# Binder substitutions against a Gordonia YbaB/EbfC protein

A strand valine in the target, a YbaB/EbfC family DNA-binding protein from Gordonia, meets the starting 93-residue minibinder in two ways: through backbone pairing and through nonpolar packing.

Target: MLAELDRQRTELDRAATALSTLTSRALSTDRLVSVTVNARGLLVDVTIEPLALRRYRADQLAALLTGLSGQADEALRRQRESILRAAADPEPTLADVRDGSGRGDDV

Starting binder: SAYRIALEKIINVVIEAFEEDSTLTGKGLKKIIKDQLKGQLAGYLAKGEISEDEMKEYVEVMAGVAKEEVLWALEDDDTPLAKALKKALKAMN

Backbone model:
């Protein structure tokens, strides 16, 4: 009764905290370059091993960083969906039964 | 060993600079970005961990990346100031 409402509030608070601190990292296949995006989908950190500056031309390195940004952003989207799904149901609600809950996206 | 850049600070500095002076051109915005990048790499340069030539190359690449990240951060912002900043950034070479 009151304990159930308090547990639901605690789970929602945990989800909100997890979403606000969520980051995602993508690493190149040669492991020379990585990017990290934050919860807003912004690129916040880039690391480049010295060898990458010798291996890639400037245009190739820029394209690699753009591709890694997309990979990190896609992974972030999936992590966000997983957090929201877990917070919405350890037990199905009436809303979950009637429609697609989760992200609430209309695609 | 890896050269690390914190881009979030650069994005914020660019937006704040344009808020302070909306007459900044692509050239002026590029200078602001490059100065921030050089500042973040200065410790590596001082320690001999990056050469002058490597720093120059990395700064040029990362200036393009920072431009694209500011544009991305403002993608859905249609205020007149954001539109002007996006236009100035697209003119950056």
């Amino acid at each position: 009764m009151l304990a159930e409402l308090d547990r639901q509030r605690t789970e929602l608070d945990r989800a909100a905290t997890a979403l606000s601190t969520l980051t995602s990292r993508a690493l190149s296949t040669d492991r020379l370059v990585s990017v990290t995006v934050n919860a807003r989908g912004l690129l916040v950190d880039v690391t480049i091993e010295p060898l990458a500056l010798r291996r890639y031309r400037a245009d190739q390195l820029a394209a690699l960083l753009t591709g890694l940004s997309g990979q990190a952003d896609e992974a972030l989207r999936r992590q966000r969906e997983s957090i929201l799904r877990a917070a919405a149901d350890p037990e199905p609600t009436l809303a979950d039964v009637r429609d697609g809950s989760g992200r609430g996206d209309d695609v | 060993s890896a050269y690390r850049i914190a881009l979030e600070k650069i994005i914020n500095v660019v937006i704040e600079a344009f808020e302070e002076d909306s007459t900044l051109t692509g050239k002026g915005l590029k200078k602001i970005i490059k100065d921030q990048l050089k500042g973040q790499l200065a410790g590596y340069l001082a320690k001999g961990e990056i050469s002058e030539d490597e720093m120059k190359e990395y700064v040029e690449v990362m200036a393009g990346v920072a431009k694209e990240e500011v544009l991305w951060a403002l993608e859905d912002d249609d205020t007149p100031l954001a539109k002007a900043l996006k236009k100035a950034l697209k003119a950056m070479n």

That valine, target Val46, pairs with the binder's short strand and packs against its first and third helices. All structures and binding outcomes here come from computation, not measurement. Each round alters the baseline, the best design so far, and substitutions carry forward only where stated.

## The strand pairing and its flanks

Round 1 changes binder alanine 6 to leucine and alanine 73 to isoleucine. Ala6 grazes target Val44 and Asp45, while Ala73 rests against target Leu42. The pair appears to impair predicted binding severely. No reliable pose emerges, so crowding by the larger side chains is only a possibility.

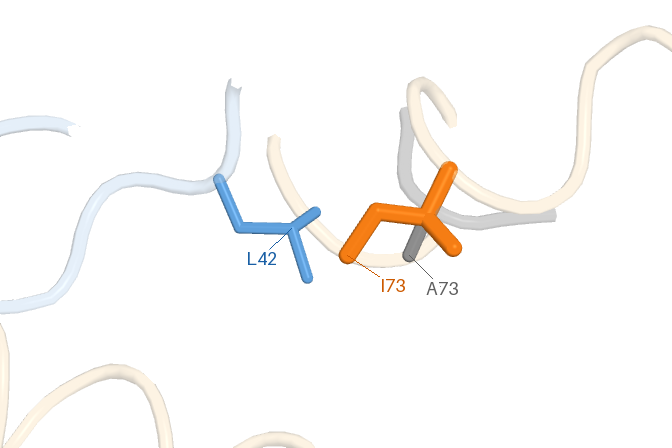
Alanine 73 (gray) to isoleucine (orange), overlaid on the baseline pose beside target Leu42 (blue). Only one of the repeated predictions is pictured each time, with dashes for its possible hydrogen bonds; some don't hold up in repeat predictions, and the text doesn't count them.

Round 2 changes binder glutamate 54 to asparagine and tryptophan 72 to lysine. Glu54 contacts target Leu53 and salt-bridges target Arg54; Trp72 contacts target Leu42 and hydrogen-bonds to the target's Gly41 backbone. The computed effect on binding is favorable, and both carry forward. Lys72 keeps both contacts, while Asn54 loses the bridge. Lysine may suit the nearby target Asp73, though neither substitution is isolated.

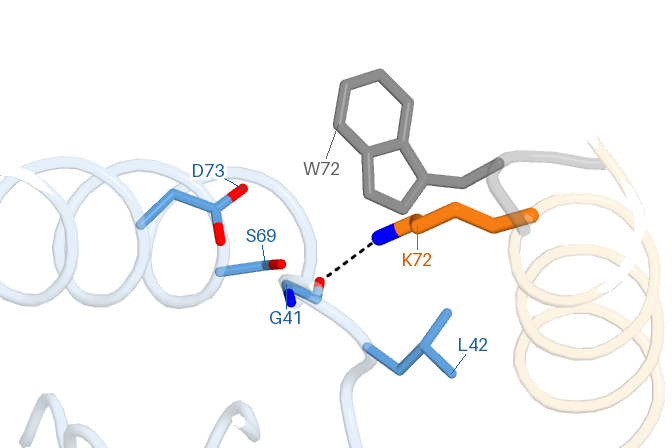
Tryptophan 72 to lysine, with target Gly41, Leu42, Ser69 and Asp73.

Round 3 changes binder tyrosine 3 to histidine and alanine 6 to aspartate. Tyr3 pairs with the target's Ile48 backbone and contacts its Pro50 and Leu53; Ala6 skims the target strand. The substitutions enhance predicted affinity and join the baseline. His3 keeps all but the Leu53 contact, and Asp6 only brushes target Val44, leaving the gain unexplained.

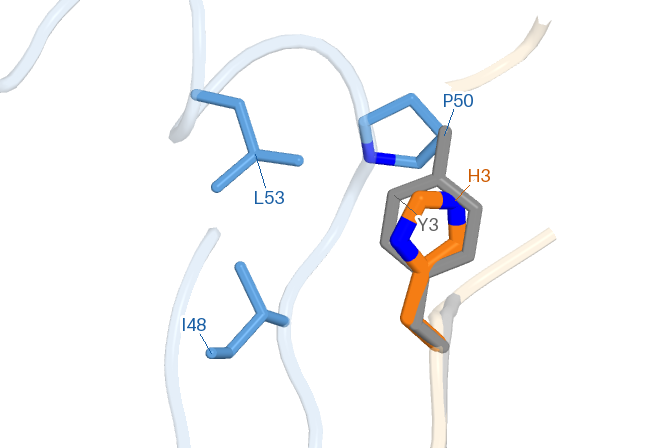
Tyrosine 3 to histidine, with target Ile48, Pro50 and Leu53.

Round 4 changes binder alanine 2 to asparagine and isoleucine 11 to phenylalanine. Ala2 lies against target Glu49, and Ile11 grazes target Leu43. As a result of the pair, modelled affinity decreases sharply. Asn2 shifts to target Thr47, and Phe11 makes no lasting target contact; its ring may disturb the binder's own packing.

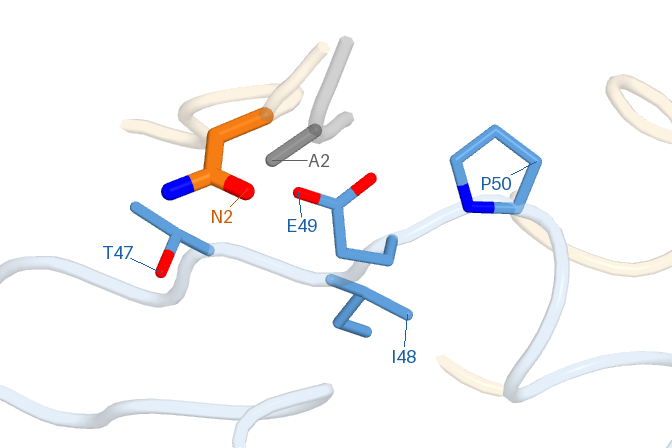
Alanine 2 to asparagine, with target Thr47 through Pro50.

Round 5 changes binder arginine 4 to histidine and valine 65 to glycine. Arg4 salt-bridges target Asp45, and Val65 lightly touches target Leu43 and Leu65. One would expect this variant to bind more weakly than the baseline. His4 meets target Thr47 without the bridge, while Gly65 loses contact and may destabilize its helix.

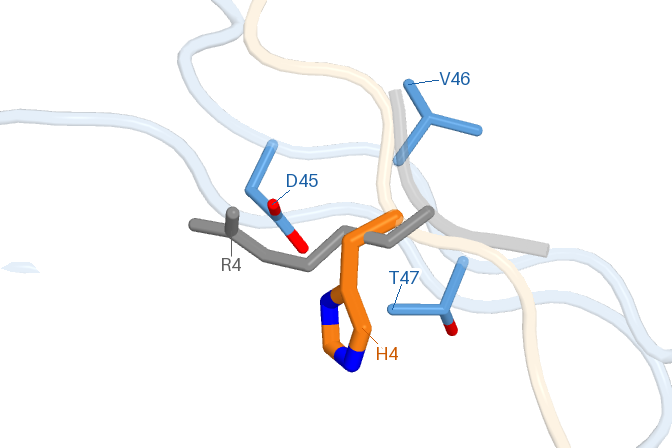
Arginine 4 to histidine, with target Asp45, Val46 and Thr47.

Round 6 changes binder arginine 4, the partner of target Asp45, to leucine, and isoleucine 5, backbone-paired with target Val46, to leucine. This is predicted to weaken binding greatly. Leu5 still pairs, but the bridge disappears and binder Leu7 stops packing against target Val44. Lost charge and lost strand-favoring β-branching may both contribute.

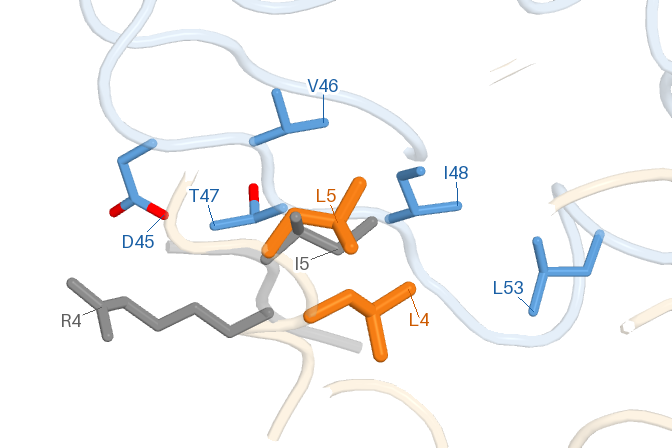
Arginine 4 and isoleucine 5 to leucine, with target Asp45 through Ile48 and Leu53.

Round 7 changes binder alanine 2, beside target Glu49, to phenylalanine, and isoleucine 5, paired with target Val46, to lysine. The combination appears to impair modelled binding severely. The complex cannot be placed with confidence; one possible cause is a charge in nonpolar surroundings at position 5.

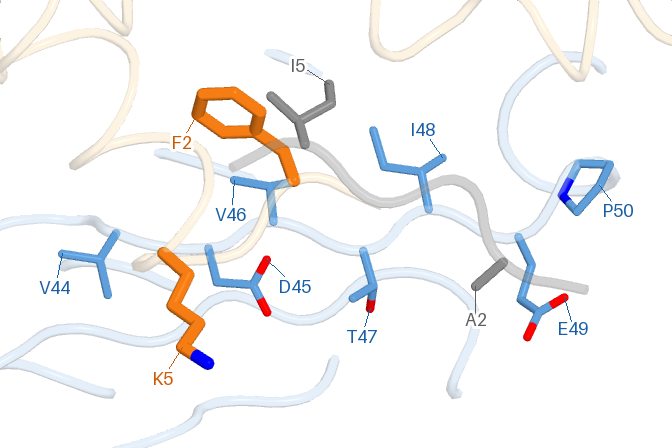
Alanine 2 to phenylalanine and isoleucine 5 to lysine, overlaid on the baseline pose beside target Val44 through Pro50.

## The target's helical face

Round 8 changes binder alanine 2 to glutamate and valine 61 to phenylalanine. Ala2 touches target Glu49, and Val61 sits against target Ala58 and Ala62. The predicted effect on binding is strongly detrimental. Glu2 only skims the like-charged target Glu49, while Phe61 reaches target Leu61, Ala62 and Leu65. Repulsion or excess bulk could be responsible.

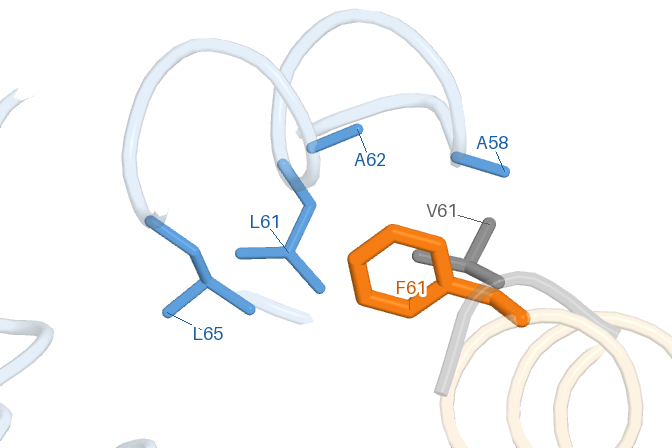
Valine 61 to phenylalanine, with target Ala58, Leu61, Ala62 and Leu65.

Round 9 changes binder asparagine 54 back to glutamate and tyrosine 58 to leucine. Asn54 grazes target Leu53, and Tyr58 contacts target Ile48, Leu53 and Leu61. The substitutions enhance computed affinity and carry forward. Both new residues pack against target Leu53, and Glu54 regains its bridge to target Arg54. Binder Glu57 now bonds to the target's Ala58 backbone, and binder Val61 meets target Leu61, suggesting that the helices settle closer together.

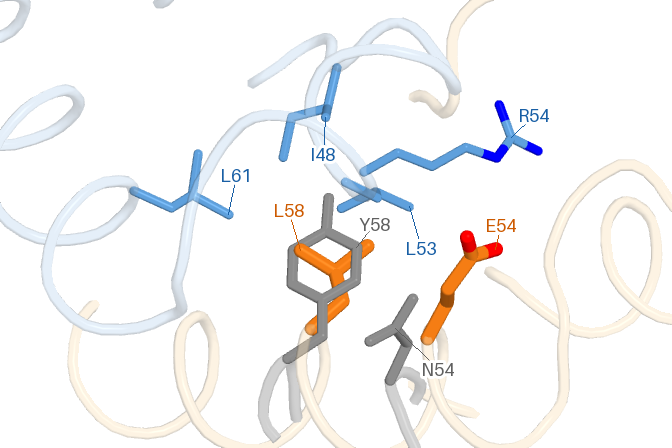
Tyrosine 58 to leucine and asparagine 54 to glutamate, with target Ile48, Leu53, Arg54 and Leu61.

## The first helix and the target loops

Round 10 changes binder glutamate 8 to proline and methionine 62 to serine. Glu8 shares a backbone hydrogen bond with target Val44, and Met62 covers target Val46. As a result of these changes, predicted affinity falls steeply. Pro8 still touches Val44, but binder residues 7 and 8 lose their backbone bonds to it, and Ser62 loses contact. Proline's missing amide hydrogen and serine's short reach are plausible causes.

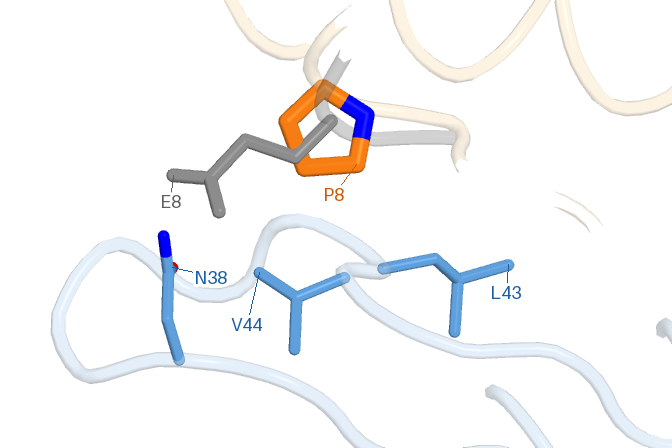
Glutamate 8 to proline, with target Asn38, Leu43 and Val44.

Round 11 changes binder alanine 2 and lysine 72 to arginine. Ala2 contacts target Glu49, and Lys72 engages target Gly41 and Leu42. One would expect weaker binding than with the baseline. Arg2 salt-bridges target Glu49 but approaches target Arg25, while Arg72 loses the Gly41 hydrogen bond. These costs may outweigh the new bridge.

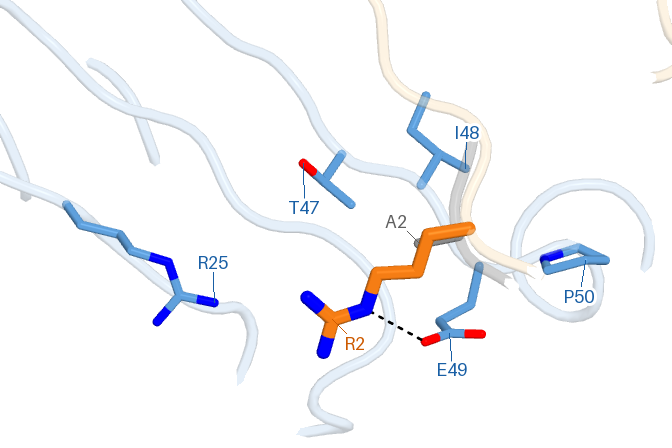
Alanine 2 to arginine, with target Arg25 and Thr47 through Pro50.

Round 12 changes binder isoleucine 11 to proline and glutamate 54 to leucine. Ile11 brushes target Leu43, and Glu54 engages target Leu53 and Arg54. The pair is predicted to weaken binding. Leu54 cannot form the salt bridge, and binder Glu8 loses its backbone bond to target Val44, perhaps because Pro11 distorts the first helix.

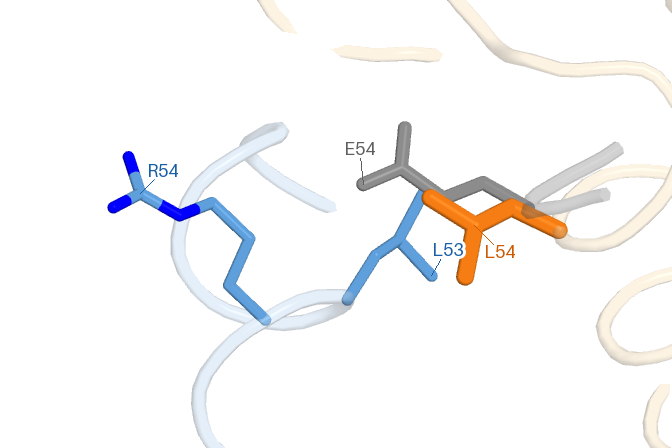
Glutamate 54 to leucine, with target Leu53 and Arg54.

Round 13 changes binder leucine 7 to valine and glutamate 69 to methionine. Leu7 contacts target Leu43 and Val44, and Glu69 hydrogen-bonds to the target's Leu43 backbone. The pair appears to have essentially no effect on predicted binding and is not retained. Val7 preserves leucine's contacts, and Met69 lies against target Leu42 and Leu43, possibly offsetting the lost hydrogen bond.

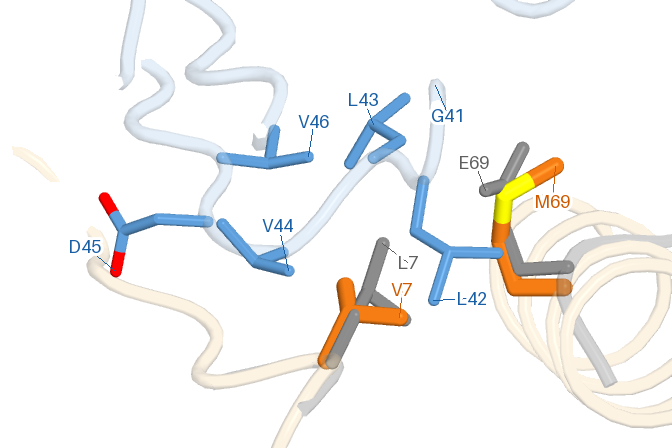
Leucine 7 to valine and glutamate 69 to methionine, with target Gly41 through Val46.

Round 14 changes binder serine 1 to tyrosine and leucine 7 to tryptophan. Ser1 skims target Glu49 and Pro50, while Leu7 contacts target Leu43 and pairs with target Val44. The modelled effect on binding is strongly detrimental. Tyr1 stays peripheral. Trp7 reaches target Val46, but binder Met62 loses that contact and both backbone bonds to Val44 vanish, suggesting that the ring wedges the chains apart.

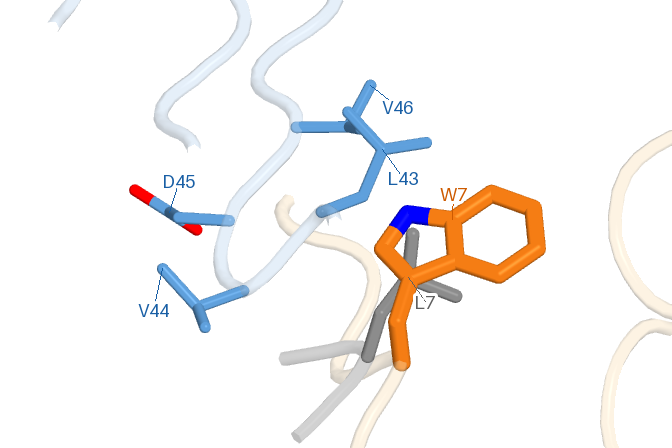
Leucine 7 to tryptophan, with target Leu43 through Val46.

## The amino-terminal segment and the third helix

Round 15 changes binder isoleucine 5 to alanine and aspartate 6 to glutamate. Ile5 pairs with target Val46, and Asp6 grazes target Val44. The substitutions greatly reduce predicted affinity. Both contacts persist, although binder Glu54 slips off target Leu53. Isoleucine may support the strand in ways its target contacts do not show.

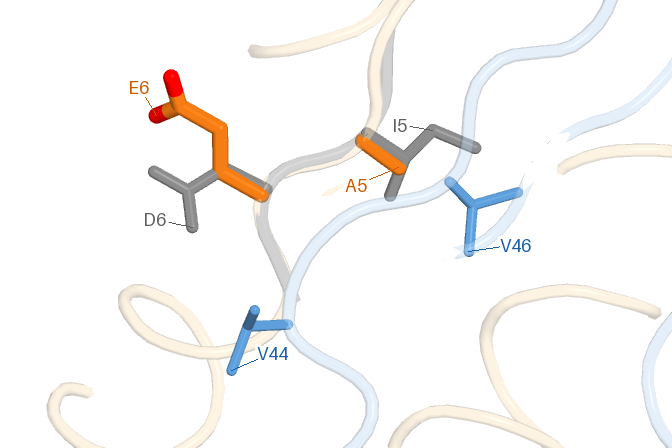
Isoleucine 5 to alanine and aspartate 6 to glutamate, with target Val44 and Val46.

Round 16 changes binder glutamate 57 to tryptophan and valine 65 to tyrosine. Glu57 bonds to the target's Ala58 backbone, and Val65 brushes target Leu43 and Leu65. As a result of the pair, computed affinity decreases. Trp57 contacts target Leu53, Ala58 and Leu61, and Tyr65 hydrogen-bonds to target Ala62 and Thr66. However, binder Val61 loses target Ala58 and Leu61, so the rings may displace better-fitting packing.

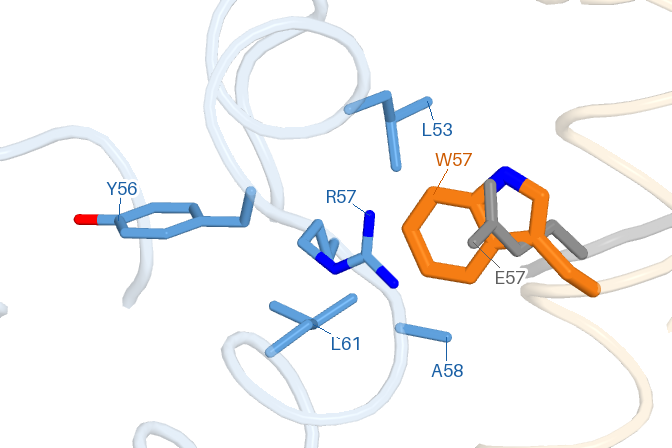
Glutamate 57 to tryptophan, with target Leu53, Tyr56, Arg57, Ala58 and Leu61.

Round 17 changes binder serine 1 to lysine and alanine 2 to asparagine. Ser1 grazes target Glu49 and Pro50, and Ala2 rests on that glutamate. This is predicted to weaken binding. Lys1 makes little contact, Asn2 adds target Thr47, and binder Glu57 loses its bond to target Ala58. The local contacts offer no clear cause.

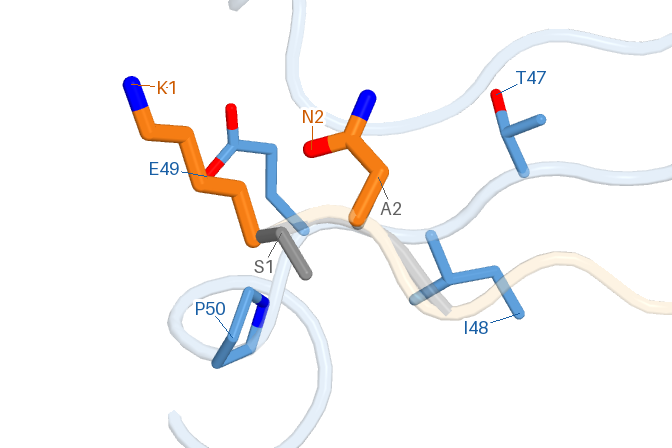
Alanine 2 to asparagine and serine 1 to lysine, with target Thr47 through Pro50.

Round 18 changes binder histidine 3 and leucine 58 to methionine. His3 pairs with target Ile48, and Leu58 contacts target Leu53. One would expect this variant to bind about as tightly as the baseline, which stays. Both methionines contact target Ile48 and Leu53, but binder Ile50 loses Leu53, so packing may simply be redistributed.

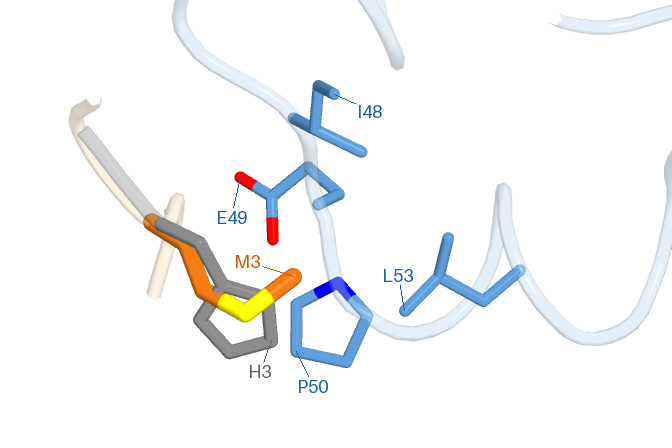
Histidine 3 to methionine, with target Ile48, Glu49, Pro50 and Leu53.

## The whole interface

The best design, from round 9, carries tyrosine 3 to histidine, alanine 6 to aspartate, tyrosine 58 to leucine and tryptophan 72 to lysine. Its predicted binding is far better than that of the starting binder, and its interface is modelled with confidence.

Final binder: SAHRIDLEKIINVVIEAFEEDSTLTGKGLKKIIKDQLKGQLAGYLAKGEISEDEMKELVEVMAGVAKEEVLKALEDDDTPLAKALKKALKAMN

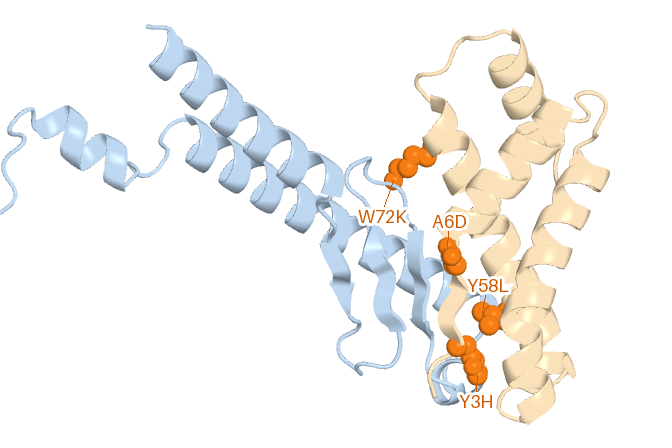
The final complex, with the target pale blue, the binder pale orange and side chains that differ from the start as orange spheres.

The predictions favor intact backbone pairing from binder positions 3, 5, 7 and 8 to target Ile48, Val46 and Val44. In this binder segment they prefer a small Ala2, an Arg4 facing target Asp45, a β-branched Ile5 and a modest aliphatic side chain at 7.

Along the binder's third helix, they favor medium-sized nonpolar residues at 58, 61 and 62, against target Leu53, Ala62 and Val46 respectively. Binder Lys72 and Ala73 suit the loop around target Leu42, and position 69 appears to accept glutamate or methionine. Binder Glu54 complements target Arg54, although one improved variant lacks that bridge.

Because the substitutions come in pairs, these single-position preferences remain inferences. The predictions disfavor proline in the binder's first helix, glycine or serine in place of the third helix's nonpolar residues, and large rings at 7, 57, 61 or 65, even where those rings add contacts.